Mutating a nanobody against a DUF6922 domain-containing protein

A surface that mixes aromatic and aliphatic side chains with charged ones poses a double problem: a binder has to cover the nonpolar groups without stranding the charges away from water or a partner. The site studied here, on a DUF6922 domain-containing protein from Bacteria candidate phyla, spreads such a mixture over loops and helices. All structures and outcomes described here are model predictions, and none comes from an experiment.

Target sequence: MNAKKKNGKSNKKKIAPIKFRRSLFWDVDPKTIDPKKHAAYLVERVVELGNDREARWLYHHYPRPLLRSVIKHSRVLHPSSRVLWNELLKK

Starting nanobody sequence: EVQLVESGGGLVQPGGSLTLSCAASGFRISVRSMAWYRQAPGKKRELVAFITKKGETDYMDSVKGRFTISRDNAKNSVYLQMNSLRAEDTAVYYCAANIGIFRYTSWGQGTLVTVSS

Backbone model:
């Protein structure tokens, strides 16, 4: 997934506001997280450590191919998180 | 290459204390934030505590005042002092590190803490 599309893609809306817990991002300033530029990091962190609200947000606000790719290639996810999300993303 | 080894878990009665240790290799903890997580049977992993490279700490609400995270850069190790243990603290405890900005987190094998009356 290497192409950046500025035009022609329908999903240009801002990601809906969600209040991530500060503890979820204990190693960075949350204000420096760009949901588009740092999507892999955000996906990994929420998949592994997010609460139900954060997980539902992730499921509905990123394209399925991106979620699948991150989960498939992550080197840090525990097997249980990978299994759970693979099931959630079968649709 | 990067390795975290947790130890110090065991069986303890409610109200008891344990000290968990995490020995790191393949990187220097002095320049990293470190964290402890736990996972109880049938539950999702949850953050217990973290400590930044500057020594700032924070804790999940249910353990504040009972648990203390600390670091010893000379031994390349992180510790979790657990006091006033409760049954709900029963879990496998994992040490974690973020080994790069916006990069993956490393996990150890875990150490089991059982609090049973």
């Amino acid at each position: 997934m290497n192409a950046k599309k500025k035009n022609g893609k329908s999903n240009k809306k801002k990601i809906a506001p969600i209040k991530f817990r500060r503890s979820l991002f204990w190693d960075v300033d949350p204000k420096t997280i760009d949901p588009k530029k740092h999507a892999a990091y955000l996906v990994e962190r929420v998949v592994e450590l997010g609460n139900d609200r954060e997980a539902r947000w992730l499921y509905h606000h990123y394209p399925r191919p991106l979620l699948r790719s991150v989960i498939k290639h992550s080197r840090v996810l525990h097997p249980s998180s990978r299994v759970l999300w693979n099931e959630l993303l079968k649709k | 290459e990067v390795q975290l080894v947790e130890s110090g878990g065991g069986l303890v009665q409610p109200g008891g204390s344990l000290t968990l240790s995490c020995a790191a290799s393949g990187f220097r903890i002095s320049v990293r934030s470190m964290a402890w997580y736990r996972q109880a049977p049938g539950k999702k992993r949850e953050l217990v505590a973290f400590i930044t490279k500057k020594g700032e700490t924070d804790y999940m609400d249910s353990v504040k005042g009972r648990f203390t995270i600390s670091r010893d850069n000379a031994k390349n190790s992180v510790y979790l002092q657990m006091n006033s243990l409760r049954a709900e603290d029963t879990a496998v405890y994992y040490c974690a590190a973020n080994i790069g900005i916006f990069r993956y987190t490393s996990w150890g094998q875990g150490t089991l803490v059982t609090v049973s009356s």

Numbering runs sequentially along each chain, with no antibody scheme. At the start, binder S33, A35, L47 and F50 surround target W26, and binder Y37 hydrogen bonds to it. CDR3 reaches target D27, V76 and a patch formed by V28, I33, H38 and Y41. Every mutation is in the binder, and each candidate is compared with the parent sequence, meaning the best design so far.

The first candidate carries F50I and F102S. F50 in CDR2 lies against target W26, and F102 in CDR3 covers target V28, I33, H38 and Y41. The pair is predicted to bind worse. No reliable pose emerges. Removing two aromatic rings plausibly costs nonpolar contact, though their shares cannot be separated.

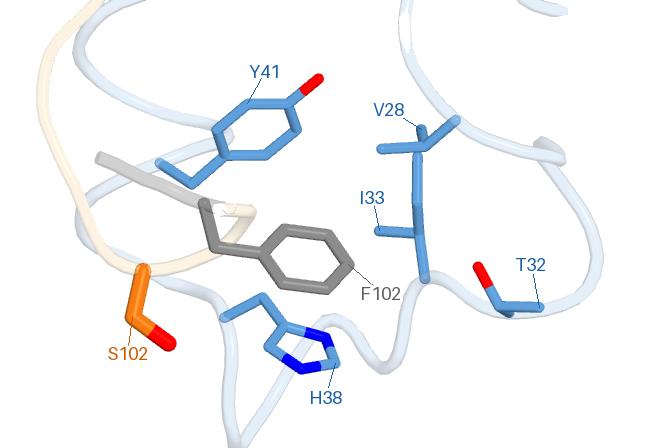
F102S near target V28, I33, H38 and Y41, with the old side chain in gray, the new one in orange and target residues in blue. These views use one predicted model apiece and draw its polar contacts as dashes; some don't hold up in repeat predictions, and the text doesn't count them.

F50R and T52Y both change CDR2, where F50 rests on target W26 and T52 only grazes it. Together they are predicted to impair binding. The placement of the nanobody becomes uncertain, so it is only an inference that added charge and bulk suit the indole's surroundings poorly.

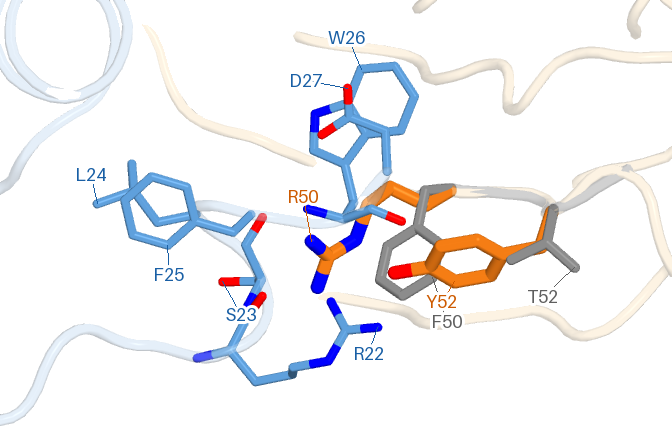
F50R and T52Y, overlaid on the parent's pose, near target R22, S23, W26 and D27.

Next come A97K and F102Y in CDR3. A97 sits at the fringe of target W26, while F102 occupies the patch around target I33 and Y41. This candidate is predicted to bind worse, and its contacts cannot be read with confidence. A long, charged lysine in place of alanine is the more drastic change, but neither mutation is tested alone.

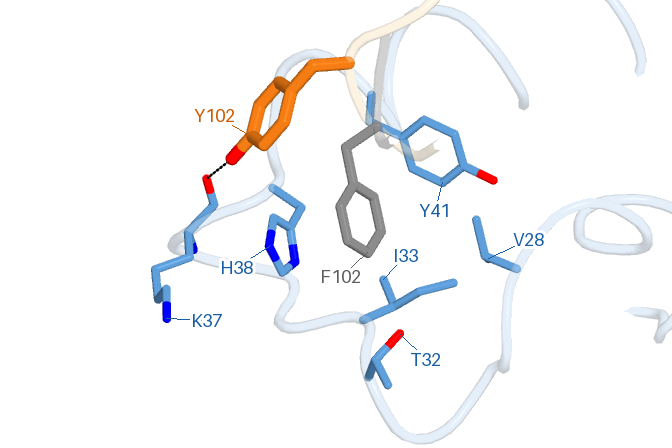
F102Y among target V28, T32, I33, H38 and Y41.

N98W replaces a CDR3 asparagine that hydrogen bonds to target D27, and Y104R replaces a tyrosine lying against target R75 and V76. The combination is predicted to impair binding and yields no dependable structure. Tryptophan may be too large for the asparagine's place, and arginine could be repelled by target R75.

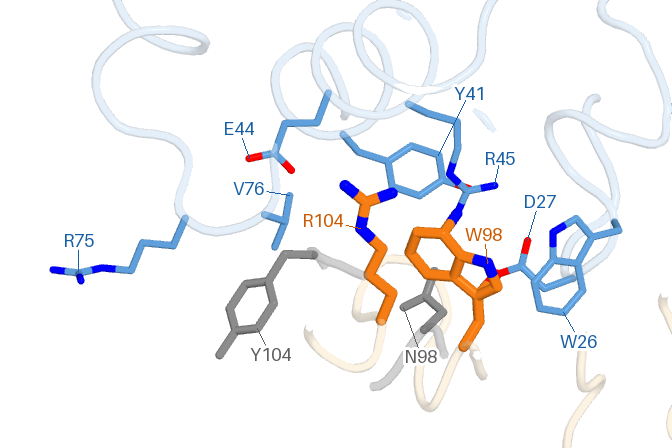
N98W and Y104R with target D27, R45, R75 and V76.

A35Y and T52V alter two neighbours of target W26: A35 in CDR1 contacts it directly, and T52 lies at its edge. The resulting nanobody is predicted to bind worse. Without a trustworthy pose the cause stays open, although a tyrosine at position 35 could take up space that the indole needs.

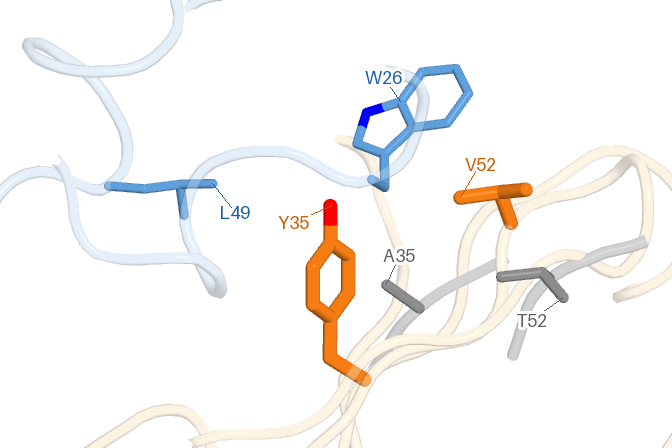
A35Y and T52V with target W26 and L49.

Another candidate combines N98H, at the hydrogen bond to target D27, with F102S, at the patch around target Y41. These mutations are predicted to impair binding, and the new side chains cannot be placed reliably. Both candidates with serine at 102 have now lost, consistent with a need for a large side chain there, though each has a second mutation.

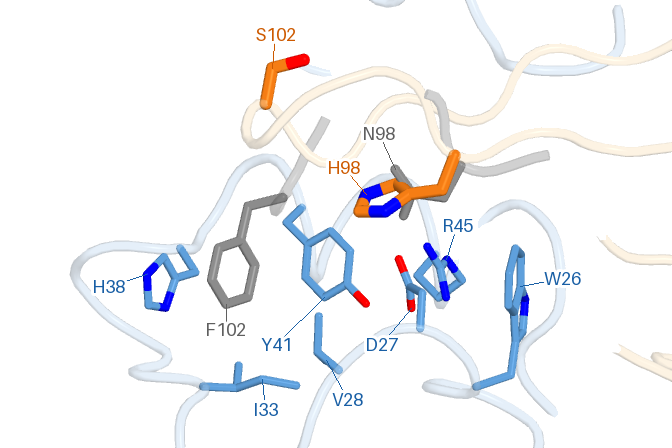
N98H and F102S near target D27, V28, I33, H38 and Y41.

S33A removes a hydroxyl from a CDR1 residue touching target W26 and D27, while N98Y enlarges the hydrogen-bonding partner of target D27. This version is predicted to bind worse. It has no well-defined pose. All three aromatic replacements of N98 appear in losing pairs, which suggests limited room without proving it.

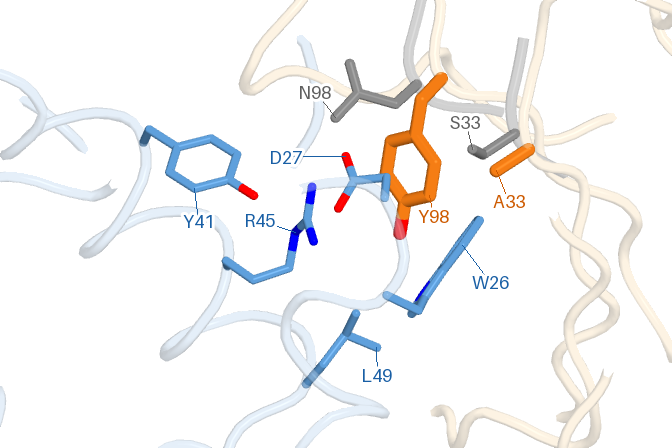
N98Y and S33A beside target W26, D27, Y41 and R45.

A35Y returns, this time with F102I. The alanine contacts target W26, and the phenylalanine spans target V28, I33, H38 and Y41. The change is predicted to impair binding, with no convincing arrangement of the complex. Crowding of the tryptophan, poorer coverage of the patch by a branched side chain, or both could be responsible.

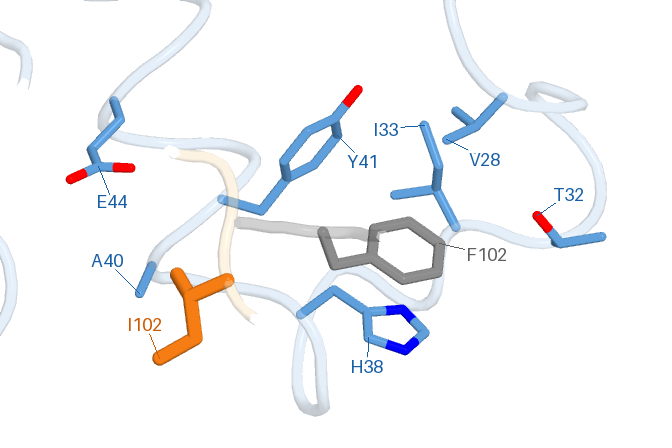
F102I, overlaid on the parent's pose, near target V28, I33, H38 and Y41.

T105L is a single mutation in CDR3, where the threonine makes only glancing contact with target R45 and V76. It is predicted to improve binding greatly. The leucine settles against target W26 and R45, probably filling a gap between the indole and the arginine's hydrocarbon stem. Target R22 also gains contact with binder F50 and a salt bridge with binder E56. Binder R45 loses its links to target E48 and H78, apparently an affordable cost. T105L enters the parent sequence.

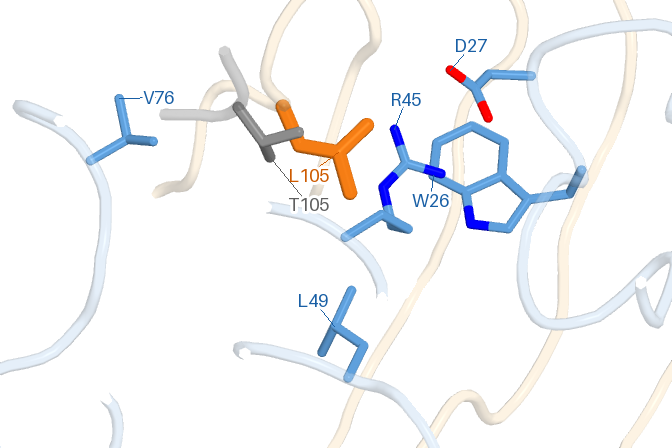
T105L among target W26, D27, R45, L49 and V76.

S33L, also alone, puts a larger nonpolar side chain where serine touches target W26. The candidate is predicted to bind worse. Leucine still meets the tryptophan but finds no new partner, and the salt bridge from binder E56 to target R22 disappears. The extra bulk may shift the nanobody enough to separate that pair.

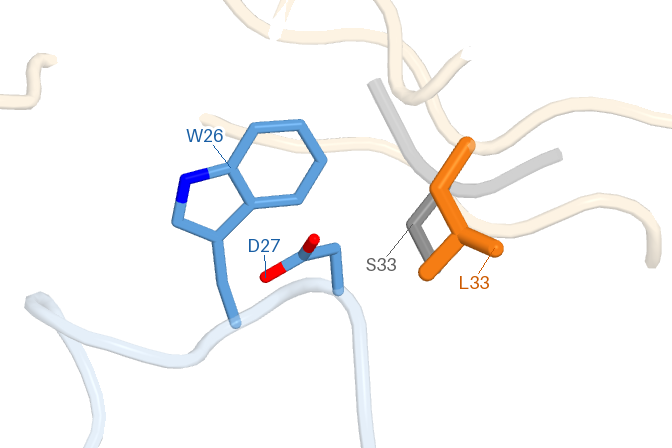
S33L beside target W26 and D27.

T52Y and I101Y add rings at the margins, where T52 skims target R22 and W26 and I101 in CDR3 skims target V28. The two are predicted to impair binding. Y101 lies against target V28 and hydrogen bonds to the backbone of target D29, while Y52 stays marginal. Target R22, however, loses both binder F50 and E56, which seems to outweigh the new contacts.

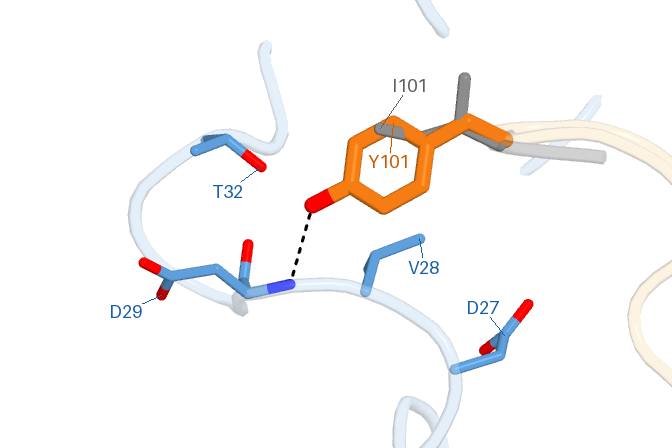
I101Y near target D27, V28, D29 and T32.

I101Y is now paired with Y104P. I101 is just within reach of target V28, and Y104 leans on target V76. Predicted binding is about unchanged, so the parent sequence stays. Y101 makes fuller contact with target V28, and proline keeps the contact with target V76. Both mutations may be nearly neutral, or a gain may offset a loss.

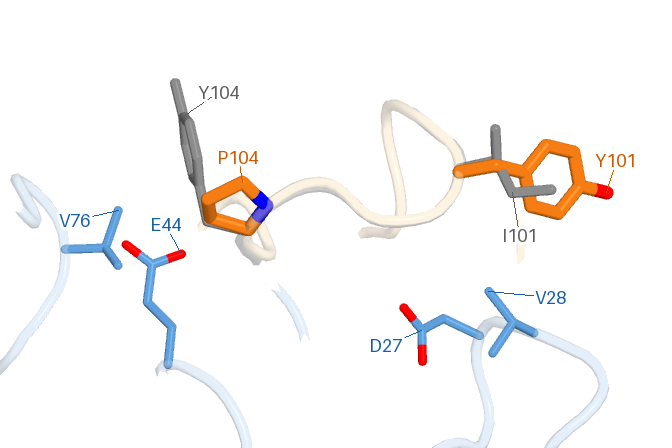
Y104P and I101Y with target D27, V28, E44 and V76.

F50W enlarges the ring against target R22 and W26, and F102I removes the ring against target V28, T32, I33, H38 and Y41. This candidate is predicted to bind far worse. No credible pose remains, even with L105 present. Both replacements are hydrophobic, so shape probably matters at one or both positions.

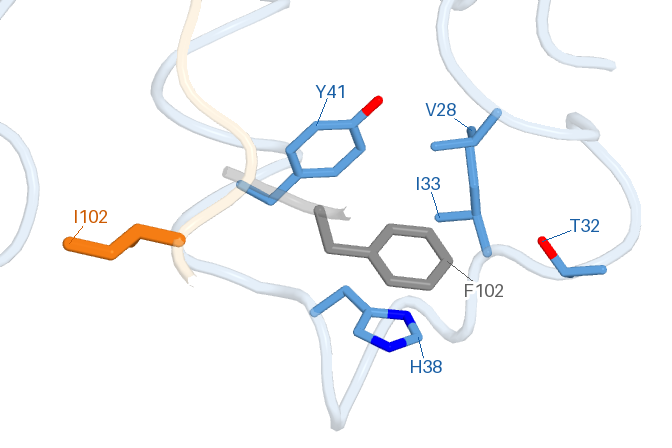
F102I, overlaid on the parent's pose, with target V28, T32, I33, H38 and Y41.

M34I accompanies F102Y. M34 in CDR1 hardly reaches target W26, while F102 sits on its patch next to target T32. The pair is predicted to improve binding. Y102 keeps the ring contacts with target V28, I33, H38 and Y41 and adds hydrogen bonds to the backbone and side chain of target T32. Binder Y104 gains a hydrogen bond to target R75, and I34 remains peripheral. The new hydroxyl is the likeliest contributor, though it is not isolated, and its earlier loss may reflect A97K or the different parent. Both mutations are carried forward.

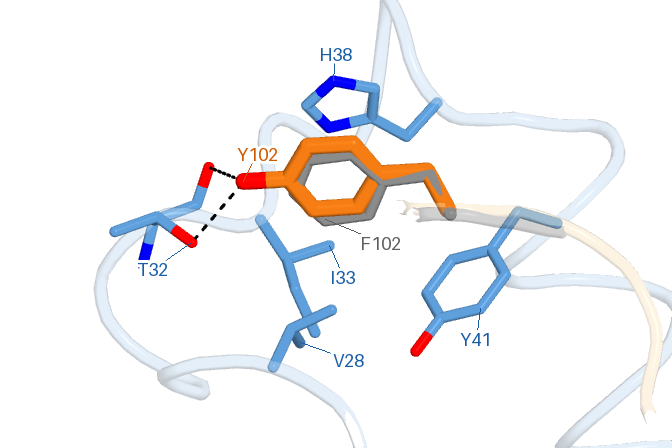
F102Y with target V28, T32, I33, H38 and Y41.

T52Y and Y104P are next tried together. T52 borders target R22 and W26, and Y104 now hydrogen bonds to target R75 while touching V76. They are predicted to impair binding severely. Proline retains only the contact with target V76. Binder N98 gains a hydrogen bond to the backbone of target D27, but binder S33, E56 and A96 lose target D27, R22 and W26, respectively. Since Y104P was tolerated alongside I101Y, suspicion falls on T52Y, although proline may cost more in this setting.

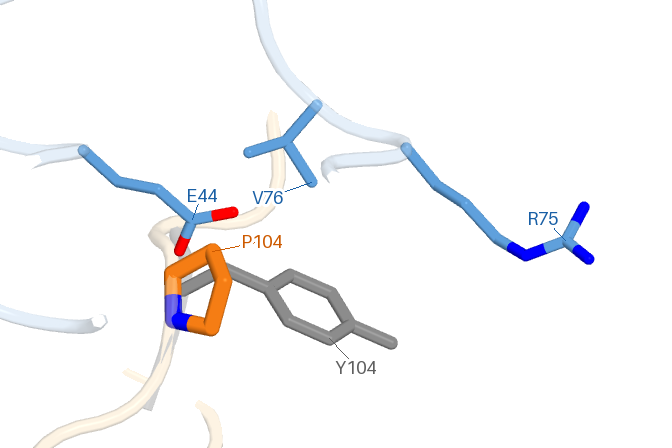
Y104P near target E44, R75 and V76.

I34Y and I99V change residues with little direct role: I34 only brushes target W26, and I99 in CDR3 has no consistent target contact. The candidate is predicted to bind better. Neither new residue engages the target more closely, and binder L47 loses contact with target W26, so the contacts do not explain the gain. Both mutations join the parent sequence.

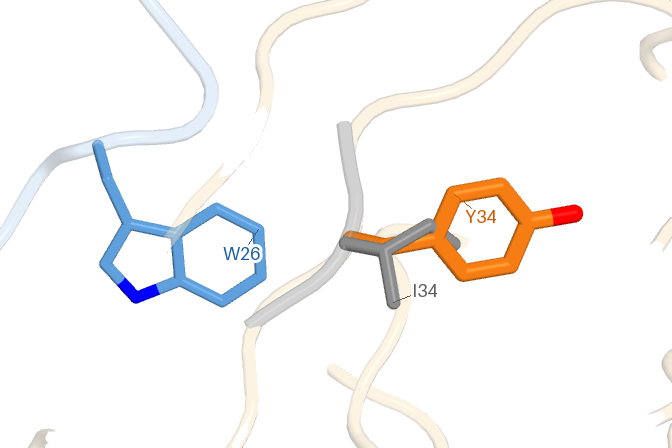
I34Y with target W26.

S33M lengthens the residue beside target W26 and D27, and F50Y adds a hydroxyl to the ring against target R22 and W26. This combination is predicted to impair binding. M33 keeps both contacts, and others appear, including a hydrogen bond from binder R32 to the backbone of target D27. Yet Y50 no longer touches target R22, and the salt bridge from binder E56 is gone. The resemblance to S33L suggests that bulk at 33 contributes, though the hydroxyl may too.

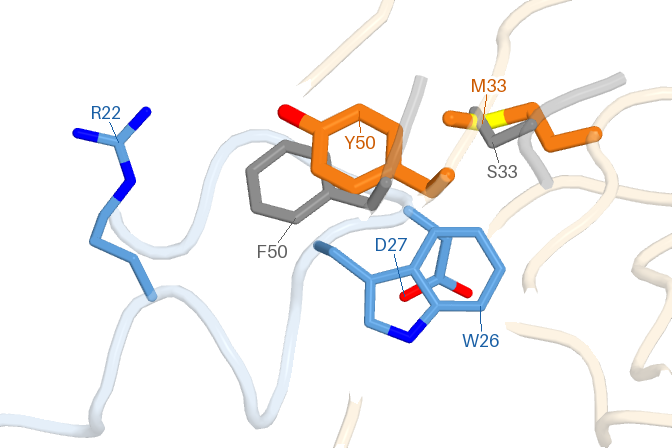
F50Y and S33M near target R22, W26 and D27.

T52V is combined with L105S. T52 lies at the periphery of target R22 and W26, whereas L105 presses on target W26 and R45. The nanobody is predicted to bind much worse. V52 remains peripheral, and S105 merely grazes target V76. Binder S33 and Y37 also stop packing against target W26, and new contacts from binder Y37 and Y104 to target R45 do not compensate. Given the effect of T105L alone, losing the leucine is the probable cause.

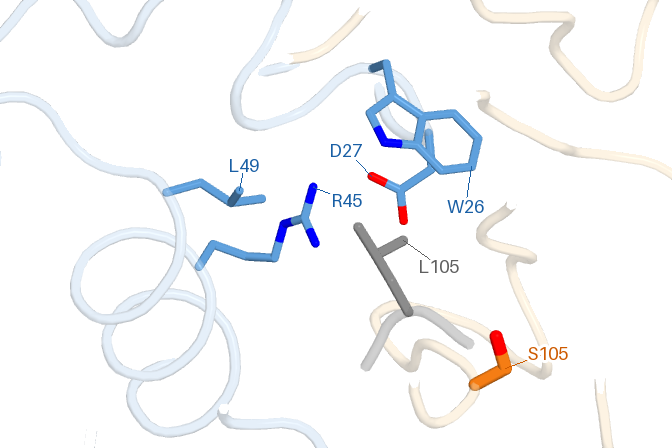
L105S among target W26, D27, R45 and L49.

T57I changes a CDR2 residue with no lasting target contact, and Y104A trims the side chain resting on target V76. These mutations are predicted to impair binding. I57 stays out of the interface, A104 still touches target V76, and binder L47 regains target W26. The contacts offer no clear explanation, though alanine may bury less surface than tyrosine.

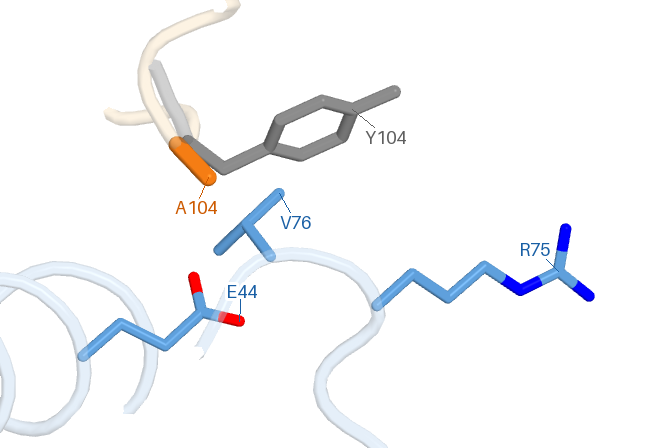
Y104A near target E44, R75 and V76.

The best design overall is the parent sequence established by I34Y and I99V. It differs from the start by M34Y, I99V, F102Y and T105L, has a confidently modelled interface, and is predicted to bind far better than the starting nanobody.

Final nanobody sequence: EVQLVESGGGLVQPGGSLTLSCAASGFRISVRSYAWYRQAPGKKRELVAFITKKGETDYMDSVKGRFTISRDNAKNSVYLQMNSLRAEDTAVYYCAANVGIYRYLSWGQGTLVTVSS

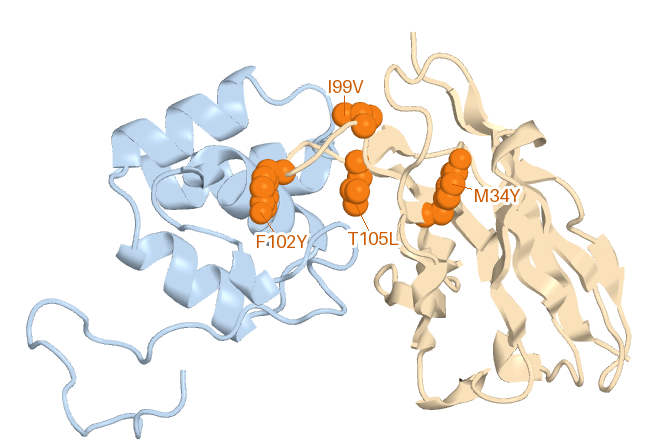
The whole final complex, with the target in pale blue, the binder in pale orange and the side chains that differ from the start as orange spheres.

The predictions favor, above all, a close, largely nonpolar enclosure around target W26. Binder S33, A35 and A96 supply small side chains, Y37 and F50 supply rings, and Y37 adds a hydrogen bond. Leucine at 105 spans target W26 and R45 and is the only gain traced to a single mutation. At binder position 102 they favor an aromatic ring over target V28, I33, H38 and Y41, probably best as a tyrosine that also bonds to target T32. Around these, the favored design keeps binder N98 against target D27 and binder Y104 against target V76, with salt bridges from binder E56 to target R22 and from binder R45 to target E48.

The predictions disfavor bulk at binder position 33 and a small polar residue at 105. On the weaker evidence of paired mutations, they also disfavor rings at 35, 52 or 98, replacement of F50, and loss of the ring at 102. New peripheral contacts appear to be a poor trade for the salt bridge to target R22, since every candidate seen to lose it is predicted to bind worse.